The target is a DUF2922 domain-containing protein from Apilactobacillus.

Target sequence: MKKLELTFKSENGKNKNLGFNYVEGDLTADKVMPAMQRLAELNLFRDKDGSLYQEPVAAKIVDTTNQVLFDKRIKTNTSAK

Starting antibody Fv, numbered sequentially along each chain: VH: QVQLQESGPGLVKPSETLSLTCTVSGFSISNNLWHWVRQAPGKGLEWLGVIFPEGLTNYNTPFTSRLTISVDTSKNQFSLKLSSVTAADTAVYYCARQLENYLDHWGQGTLVTVSS VL: EIVLTQSPDFQSVTPKEKVTITCRASQSVSNLLHWYQQKPDQSPKLLIKHASELVSGIPSRFSGSGSGTDFTLTINSLEAEDAATYYCQQSKSLQLTFGQGTKLEIK

A model of the two together, with the target as the first chain:
Amino acid sequence: MKKLELTFKSENGKNKNLGFNYVEGDLTADKVMPAMQRLAELNLFRDKDGSLYQEPVAAKIVDTTNQVLFDKRIKTNTSAK
Amino acid sequence: QVQLQESGPGLVKPSETLSLTCTVSGFSISNNLWHWVRQAPGKGLEWLGVIFPEGLTNYNTPFTSRLTISVDTSKNQFSLKLSSVTAADTAVYYCARQLENYLDHWGQGTLVTVSS
Amino acid sequence: EIVLTQSPDFQSVTPKEKVTITCRASQSVSNLLHWYQQKPDQSPKLLIKHASELVSGIPSRFSGSGSGTDFTLTINSLEAEDAATYYCQQSKSLQLTFGQGTKLEIK
Repeated sequence: MKKLELTFKSENGKNKNLGFNYVEGDLTADKVMPAMQRLAELNLFRDKDGSLYQEPVAAKIVDTTNQVLFDKRIKTNTSAK
Repeated sequence: QVQLQESGPGLVKPSETLSLTCTVSGFSISNNLWHWVRQAPGKGLEWLGVIFPEGLTNYNTPFTSRLTISVDTSKNQFSLKLSSVTAADTAVYYCARQLENYLDHWGQGTLVTVSS
Repeated sequence: EIVLTQSPDFQSVTPKEKVTITCRASQSVSNLLHWYQQKPDQSPKLLIKHASELVSGIPSRFSGSGSGTDFTLTINSLEAEDAATYYCQQSKSLQLTFGQGTKLEIK
């Protein structure tokens, strides 16, 4: 499962994360950075303390895989394949 | 004057793919973020997802395996595909423009019925 | 996920009365909460943005208040045309959520 996690500095200098689930295709800095700059420039998410996503800081793809050893809550197929 | 209009088939068979297009006129799709929202008959509003003009998407968690939102900036359109539909997907589907952090402009909505 | 819970679900109201609708968030959304009106067979219409900012063209009898988790939409001196369903919506997260709605009907 792949997620895109964007990190911004808020107006108060705090790190704020914005997550995107189930991302597909080629996610490169050339595509992601303009989208982050759009969020910062349009000031789309604000609270009483100012902009949440003011300054782009980082972007990463988080790829999580699970190796399930057993789970009694689900029925398992005993056949191969 | 800015207008959003949903279009697509009003009847979809179970297990098939629901496909809708939102046409934006009077405004460039490249300037804002764009949303799909649906409303089952007699029920509340349910957010489906958002697309950036750059193609980045974010989907409501229950729909992530079935939902695809895409944008075609040359046609000033964005689209919705929802696979493996059931009767529970019967709803009025709205497209909407995000201004700042709220949805300031909505299409008229189109009813999609999932029925055998 | 940020859950928004509105109260009441339904209210039968008399014209010229003051009507109050509440929205409670499962976690703080600061002032990033917005109110929509939806009349029968119509698209939702934005009324209040950022908890308390009245949208241009909306009658002054509508007002909003609150911050954090507790928000209120108020209609001072209700008019018959205000019979509709009202939704709150948060934008603290890009995972947008709506309240379940509050339906107002005229007695």

Every structure and every change in binding described here is a computational prediction, unconfirmed by experiment.

## Round 1: VL L32W

What does VL L32W, a larger side chain in CDR-L1, do? It is predicted to leave binding about the same. Leucine rests against target D47, whereas tryptophan lies against target F45 and R46. New contacts appear elsewhere, but VH N101 loses its backbone hydrogen bond with target L44, so gains and losses may cancel. The starting design remains the incumbent, the best so far.

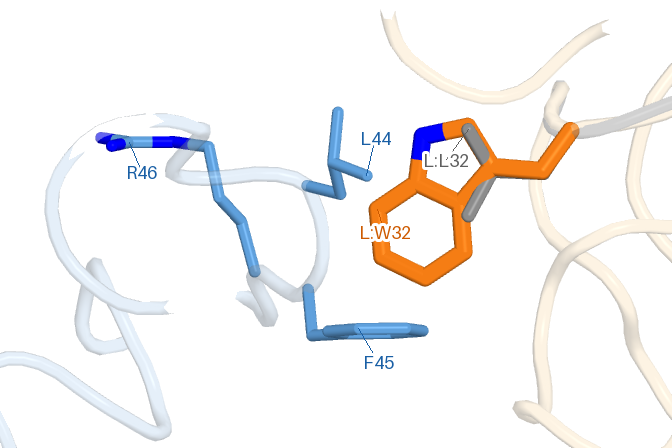
VL L32W near target L44, F45 and R46, with the old binder laid onto the new pose (old side chain gray, new orange, target residues blue). Only one of the repeated predictions is pictured each time, with dashes for its possible hydrogen bonds; a bond that most other predictions lack is treated as absent in the text.

## Round 2: VL N31D

How about adding a negative charge next door, with VL N31D? This swap is expected to help, and it joins the incumbent. The residue's contact moves from target D47 to K48, whose positive charge plausibly suits aspartate, although no salt bridge is modelled.

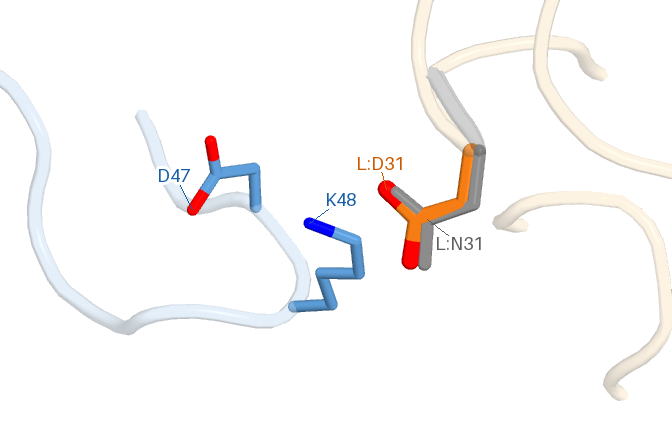
VL N31D beside target D47 and K48, with the old binder laid onto the new pose.

## Round 3: VL H50Y

What follows from exchanging rings in CDR-L2, with VL H50Y? The swap is predicted to impair binding and is dropped. Histidine only grazes target R46, and tyrosine finds no lasting partner. The cost may be indirect, since hydrogen bonds from VH N31 to target R38 and from VH N101 to the target R46 backbone disappear.

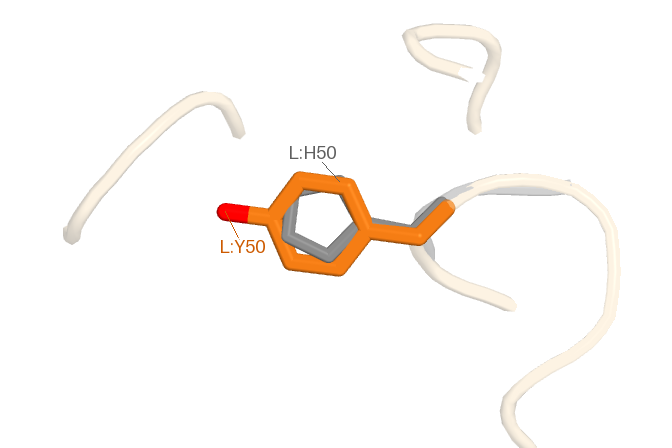
VL H50Y, with the old binder laid onto the new pose and no target residue near enough to draw.

## Round 4: VH L56F

How does the target receive an aromatic ring in CDR-H2, through VH L56F? It is expected to enhance affinity, and the swap is kept. Leucine touches target L4, F20 and A35; phenylalanine holds these and also reaches V23 and V32. In this design, the ring seems to fill more of the hydrophobic space between the target's strands and helix.

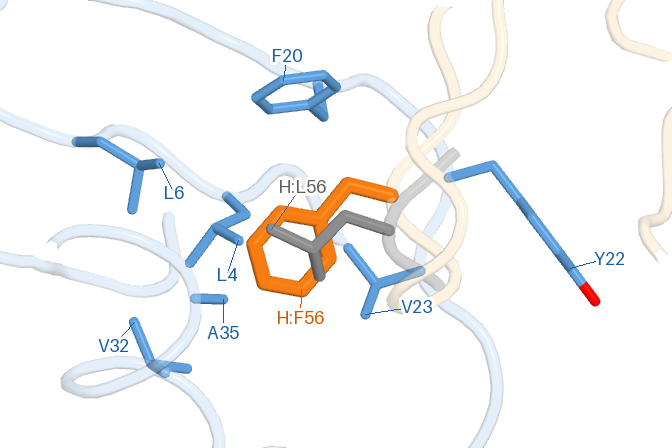
VH L56F among target L4, L6, F20, Y22, V23, V32 and A35.

## Round 5: VH N31D

What happens when VH N31D puts an acid in CDR-H1? It is expected to hurt, so the incumbent stands. A hydrogen bond to target R38 becomes a salt bridge, which looks attractive. But VH G55 loses its backbone hydrogen bond with target E24, and that may matter more.

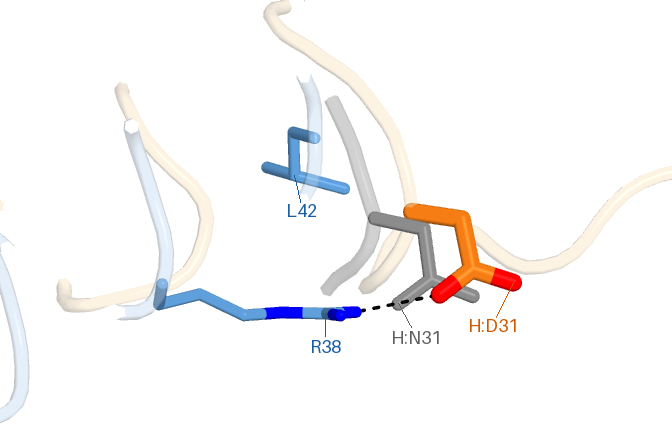
VH N31D beside target R38 and L42.

## Round 6: VH N58E

And an acid in CDR-H2, with VH N58E? This swap is expected to reduce affinity and is set aside. Like asparagine, glutamate touches target F20 and hydrogen-bonds to target N21. The trouble may lie nearby, where VH E54 loses its salt bridge with target R38 and VH G55 its backbone bond with target E24.

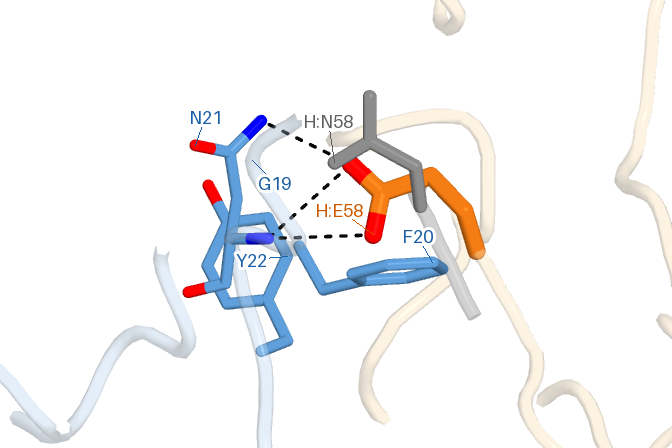
VH N58E alongside target G19, F20, N21 and Y22.

## Round 7: VH N31Q, F52I and E100W

What do VH N31Q, F52I and E100W do together? They are predicted to impair binding severely, and none is kept. Glutamine gives up the hydrogen bond to target R38. Isoleucine reaches only target L39, where phenylalanine also covers R38 and L42. In CDR-H3, tryptophan leans on target R46 but lacks glutamate's salt bridge to it and backbone bond with target L44. No single swap can be blamed.

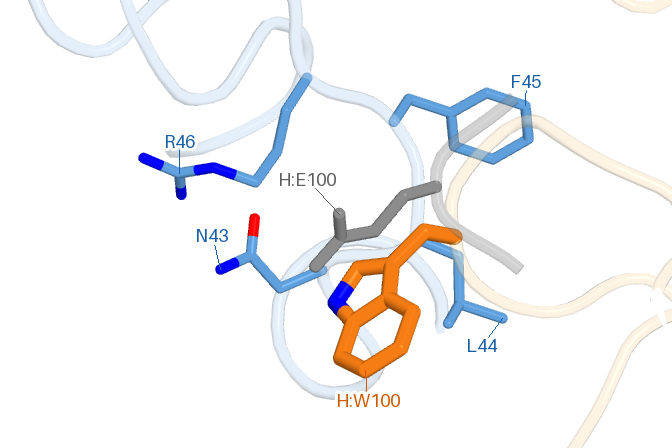
VH E100W near target N43, L44, F45 and R46.

## Round 8: VH F52L, E54D and F56L

How does CDR-H2 fare with smaller side chains, through VH F52L, E54D and F56L? The combination is expected to hurt, and the incumbent stays. VH L52 touches target F20 and L39 but lets go of R38 and L42. VH D54 trades the salt bridge with target R38 for a hydrogen bond to the A35 backbone, and VH L56 retains only target F20 and A35. Backbone bonds with target N21, Y22 and E24 also vanish, suggesting a loop that sits less snugly.

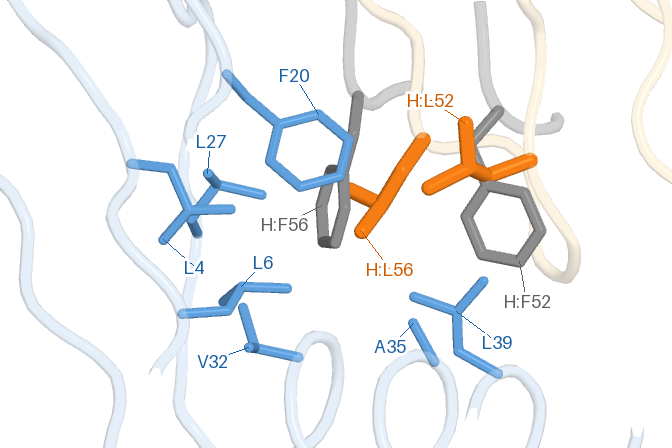
VH F56L and F52L among target L4, L6, F20, L27, V32, A35 and L39.

## Round 9: VH Y59E

What comes of trading a CDR-H2 ring for a charge, with VH Y59E? The swap is expected to reduce affinity sharply and is discarded. Tyrosine lies against target Y22 while its backbone hydrogen-bonds to target N21. With glutamate, the antibody cannot be placed reliably on the target, so lost aromatic packing is only a possible cause.

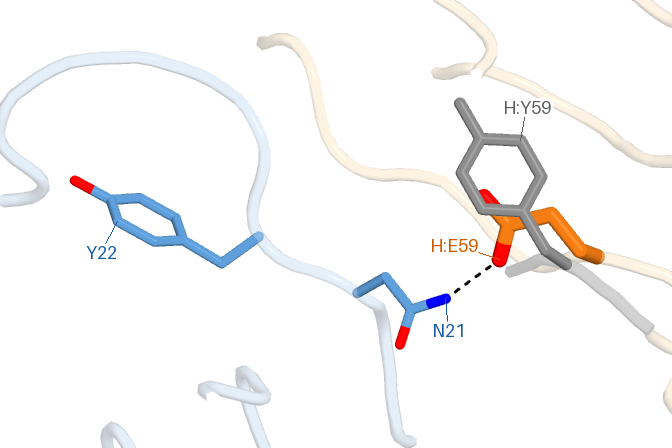
VH Y59E with target N21 and Y22.

## Round 10: VH T57I, VL D31S and VL S52D

What if both chains change, with VH T57I, VL D31S and VL S52D? Together they are predicted to improve binding, and all enter the incumbent. In CDR-H2, isoleucine preserves threonine's backbone bonds with target N21 and Y22 and extends its packing from Y22 to E24. VL S31 still touches target K48 but gives up the bond to its backbone and the contact with target D47. In CDR-L2, VL D52 forms a salt bridge with target K48, where serine has no stable partner. Either the packing or the charge pair could be responsible.

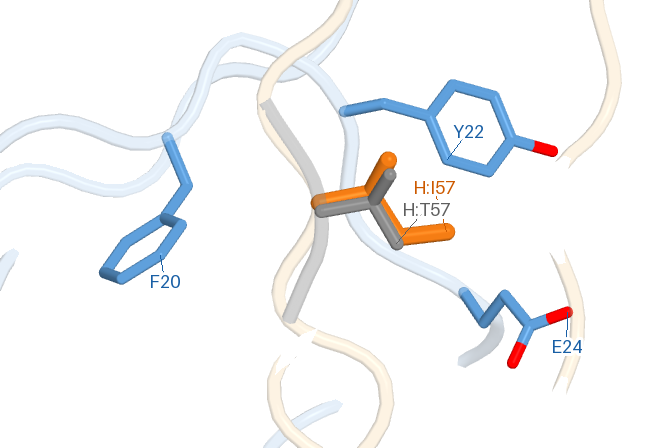
VH T57I beside target F20, Y22 and E24.

## Round 11: VL H50D

What does another acid in CDR-L2, VL H50D, bring? It is predicted to impair binding, so histidine stays. In this incumbent, histidine hydrogen-bonds to the backbone of target R46, while aspartate merely brushes target K48. VH E100 also loses its hold on target N43. Histidine's size and hydrogen bonding may fit here in a way that neither tyrosine nor aspartate matches.

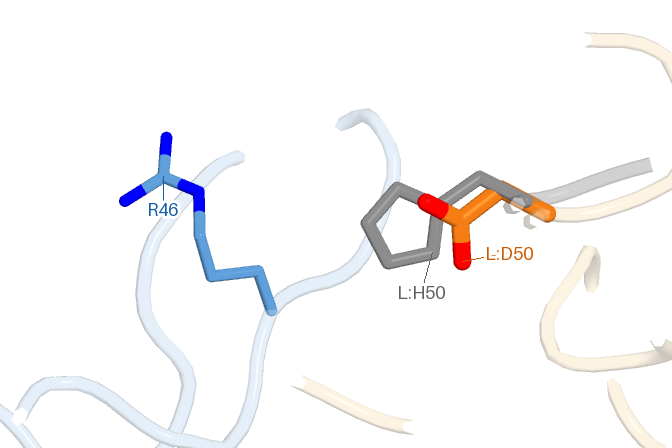
VL H50D near target R46, with the old binder laid onto the new pose.

## Round 12: VH N31A, F52E and F56L

Where do VH N31A, F52E and F56L lead? They are expected to hurt badly and are rejected. In the incumbent, VH N31 hydrogen-bonds to target R38 and the phenylalanines cover a largely hydrophobic surface. The variant yields no trustworthy pose to inspect. A charge facing target L39 and L42 is plausibly costly, but that swap is not tested alone.

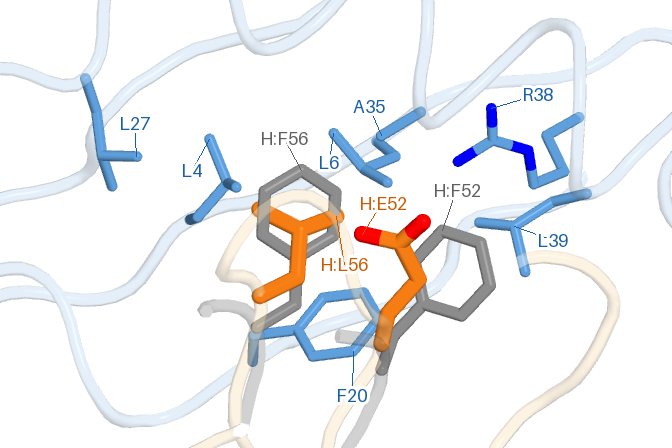
VH F56L and F52E with target L4, L6, F20, L27, A35, R38 and L39.

## Round 13: VH F52L, F56L and E100Q

What about VH F52L and F56L alongside VH E100Q? This set is expected to reduce affinity, and the incumbent holds. VH L52 keeps only target L39, and VH L56 only target F20 and A35. Glutamine still touches target R46 but lacks glutamate's hydrogen bonds with target N43 and L44. Thinner packing and lost bonds may both contribute.

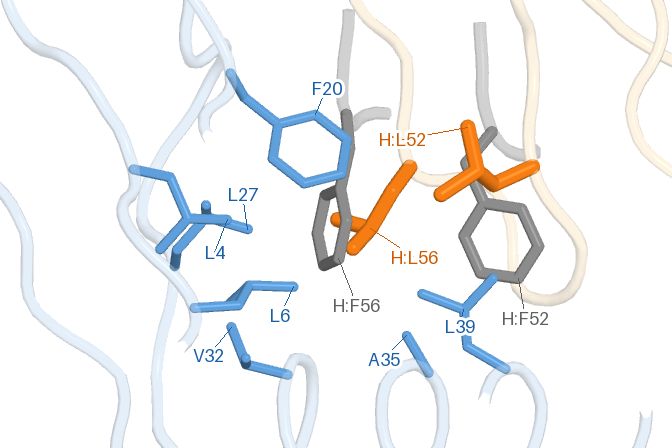
VH F56L and F52L amid target L4, L6, F20, L27, V32, A35 and L39.

## Round 14: VH F56L

What, then, does VH F56L do alone? Predicted binding hardly changes, and the incumbent keeps phenylalanine. The ring touches target L4, L6, F20, A35 and L39; leucine touches F20 and V23, while VH N58 gains a hydrogen bond to the target G19 backbone. The ring's advantage in round 4 thus seems to depend on context, and the setbacks in rounds 12 and 13 probably involve the accompanying swaps.

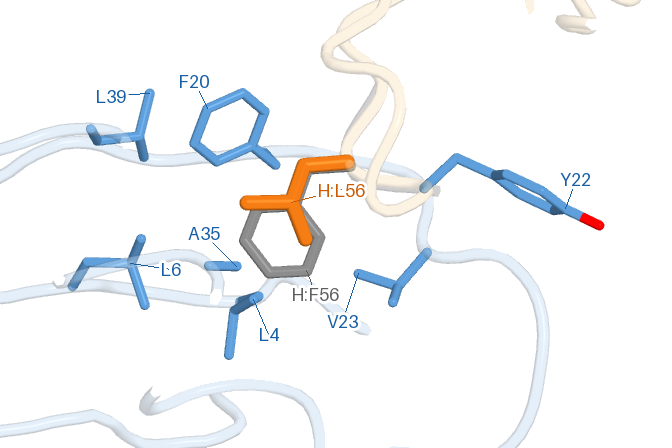
VH F56L among target L4, L6, F20, Y22, V23, A35 and L39.

## Round 15: VH N31D

How does VH N31D behave in the present incumbent? It is expected to make little difference and is not adopted. Again a salt bridge replaces the hydrogen bond to target R38, but this time nothing is lost elsewhere. That fits the idea that the charge pair adds little and that the lost backbone bond explains round 5.

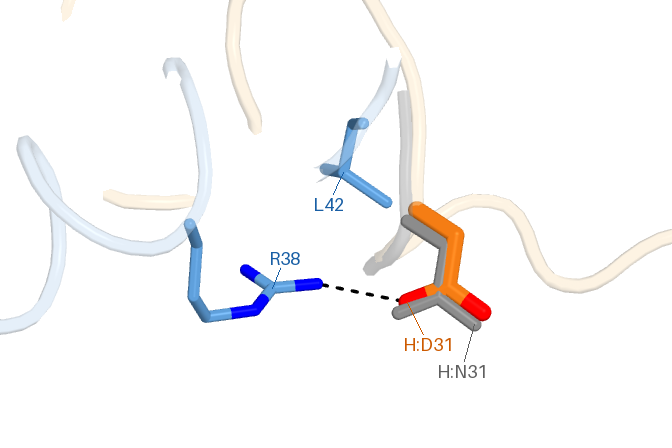
VH N31D next to target R38 and L42.

## Round 16: VH F56L, VH N101D and VL S31N

What results from combining VH F56L, VH N101D and VL S31N? They are predicted to impair binding greatly, and the incumbent is unchanged. The pose shifts, VH L56 keeps only target L4 and F20, and VL N31 loses touch with target K48. VH D101 rests on target L44 without asparagine's bonds to the L44 and R46 backbone or its contact with F45. Aspartate's side chain cannot donate a hydrogen bond as asparagine's does, which may matter, though its share is unknown.

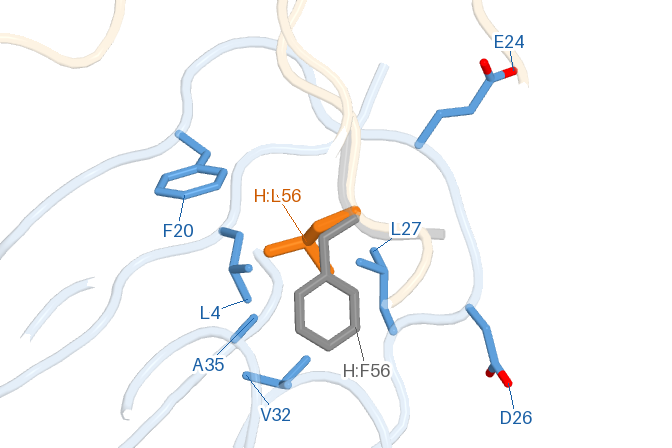
VH F56L near target L4, F20, E24, D26, L27, V32 and A35, with the old binder laid onto the new pose.

## Round 17: VH I57P

What does proline do in CDR-H2, through VH I57P? It is expected to hurt a great deal and is not kept. Isoleucine pairs its backbone with target N21 and Y22, whereas proline only skims target F20 and Y22. Proline has no backbone NH to donate, which probably breaks the pairing, and the bond from VH G55 to target E24 goes too.

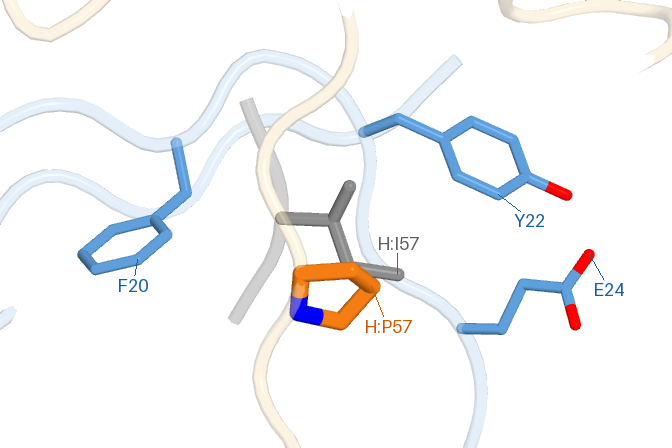
VH I57P beside target F20, Y22 and E24.

## Round 18: VH E54D

How does a shorter acid in CDR-H2, VH E54D, fare? The swap is expected to reduce affinity, so glutamate stays. Aspartate keeps the contact with target A35 and adds a salt bridge with target R38. However, VH N31 loses its hydrogen bond to that arginine, VH I57 its contact with target E24, and VH E100 its backbone bond with target N43. These losses appear to outweigh the new bridge.

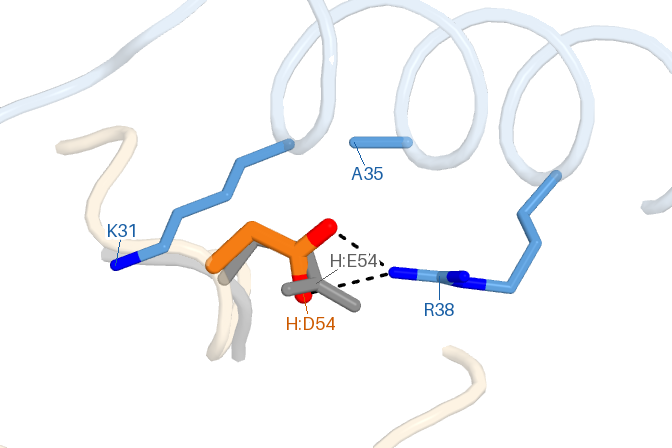
VH E54D near target K31, A35 and R38.

## What the target wants

The best design is the incumbent from round 10. It differs from the start by VH L56F, VH T57I, VL N31S and VL S52D, which together are predicted to improve binding greatly. Confidence in its modelled interface is moderate.

Final sequence: VH: QVQLQESGPGLVKPSETLSLTCTVSGFSISNNLWHWVRQAPGKGLEWLGVIFPEGFINYNTPFTSRLTISVDTSKNQFSLKLSSVTAADTAVYYCARQLENYLDHWGQGTLVTVSS VL: EIVLTQSPDFQSVTPKEKVTITCRASQSVSSLLHWYQQKPDQSPKLLIKHADELVSGIPSRFSGSGSGTDFTLTINSLEAEDAATYYCQQSKSLQLTFGQGTKLEIK

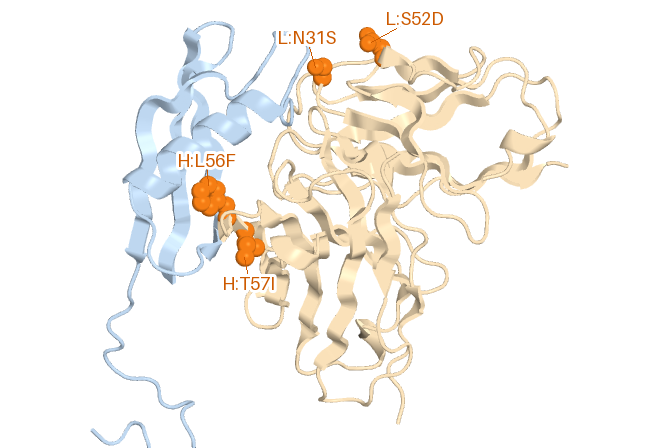
The final complex, with the target pale blue, the binder pale orange and side chains that differ from the start as orange spheres.

The predictions favor a CDR-H2 whose backbone, at VH G55, I57 and Y59, hydrogen-bonds to target N21, Y22 and E24, with asparagine at VH 58 and the VH Y59 ring against target Y22. They also favor hydrophobic cover for the target's strands and helix: phenylalanine at VH 52, though it is only replaced in combinations, and phenylalanine at VH 56, where leucine does about as well in the final setting.

Along the target loop from N43 to K48, the preferred design offers polar partners: VH E100, VH N101 and VL H50 for the backbone, and the acids VL D52 and E53 for the lysine.

The predictions argue against proline at VH 57, glutamate at VH 58 or 59, and tyrosine or aspartate at VL 50. Aspartate at VH 31 or 54 brings no predicted gain despite a salt bridge with target R38, so a new charge pair should be weighed against the contacts it displaces.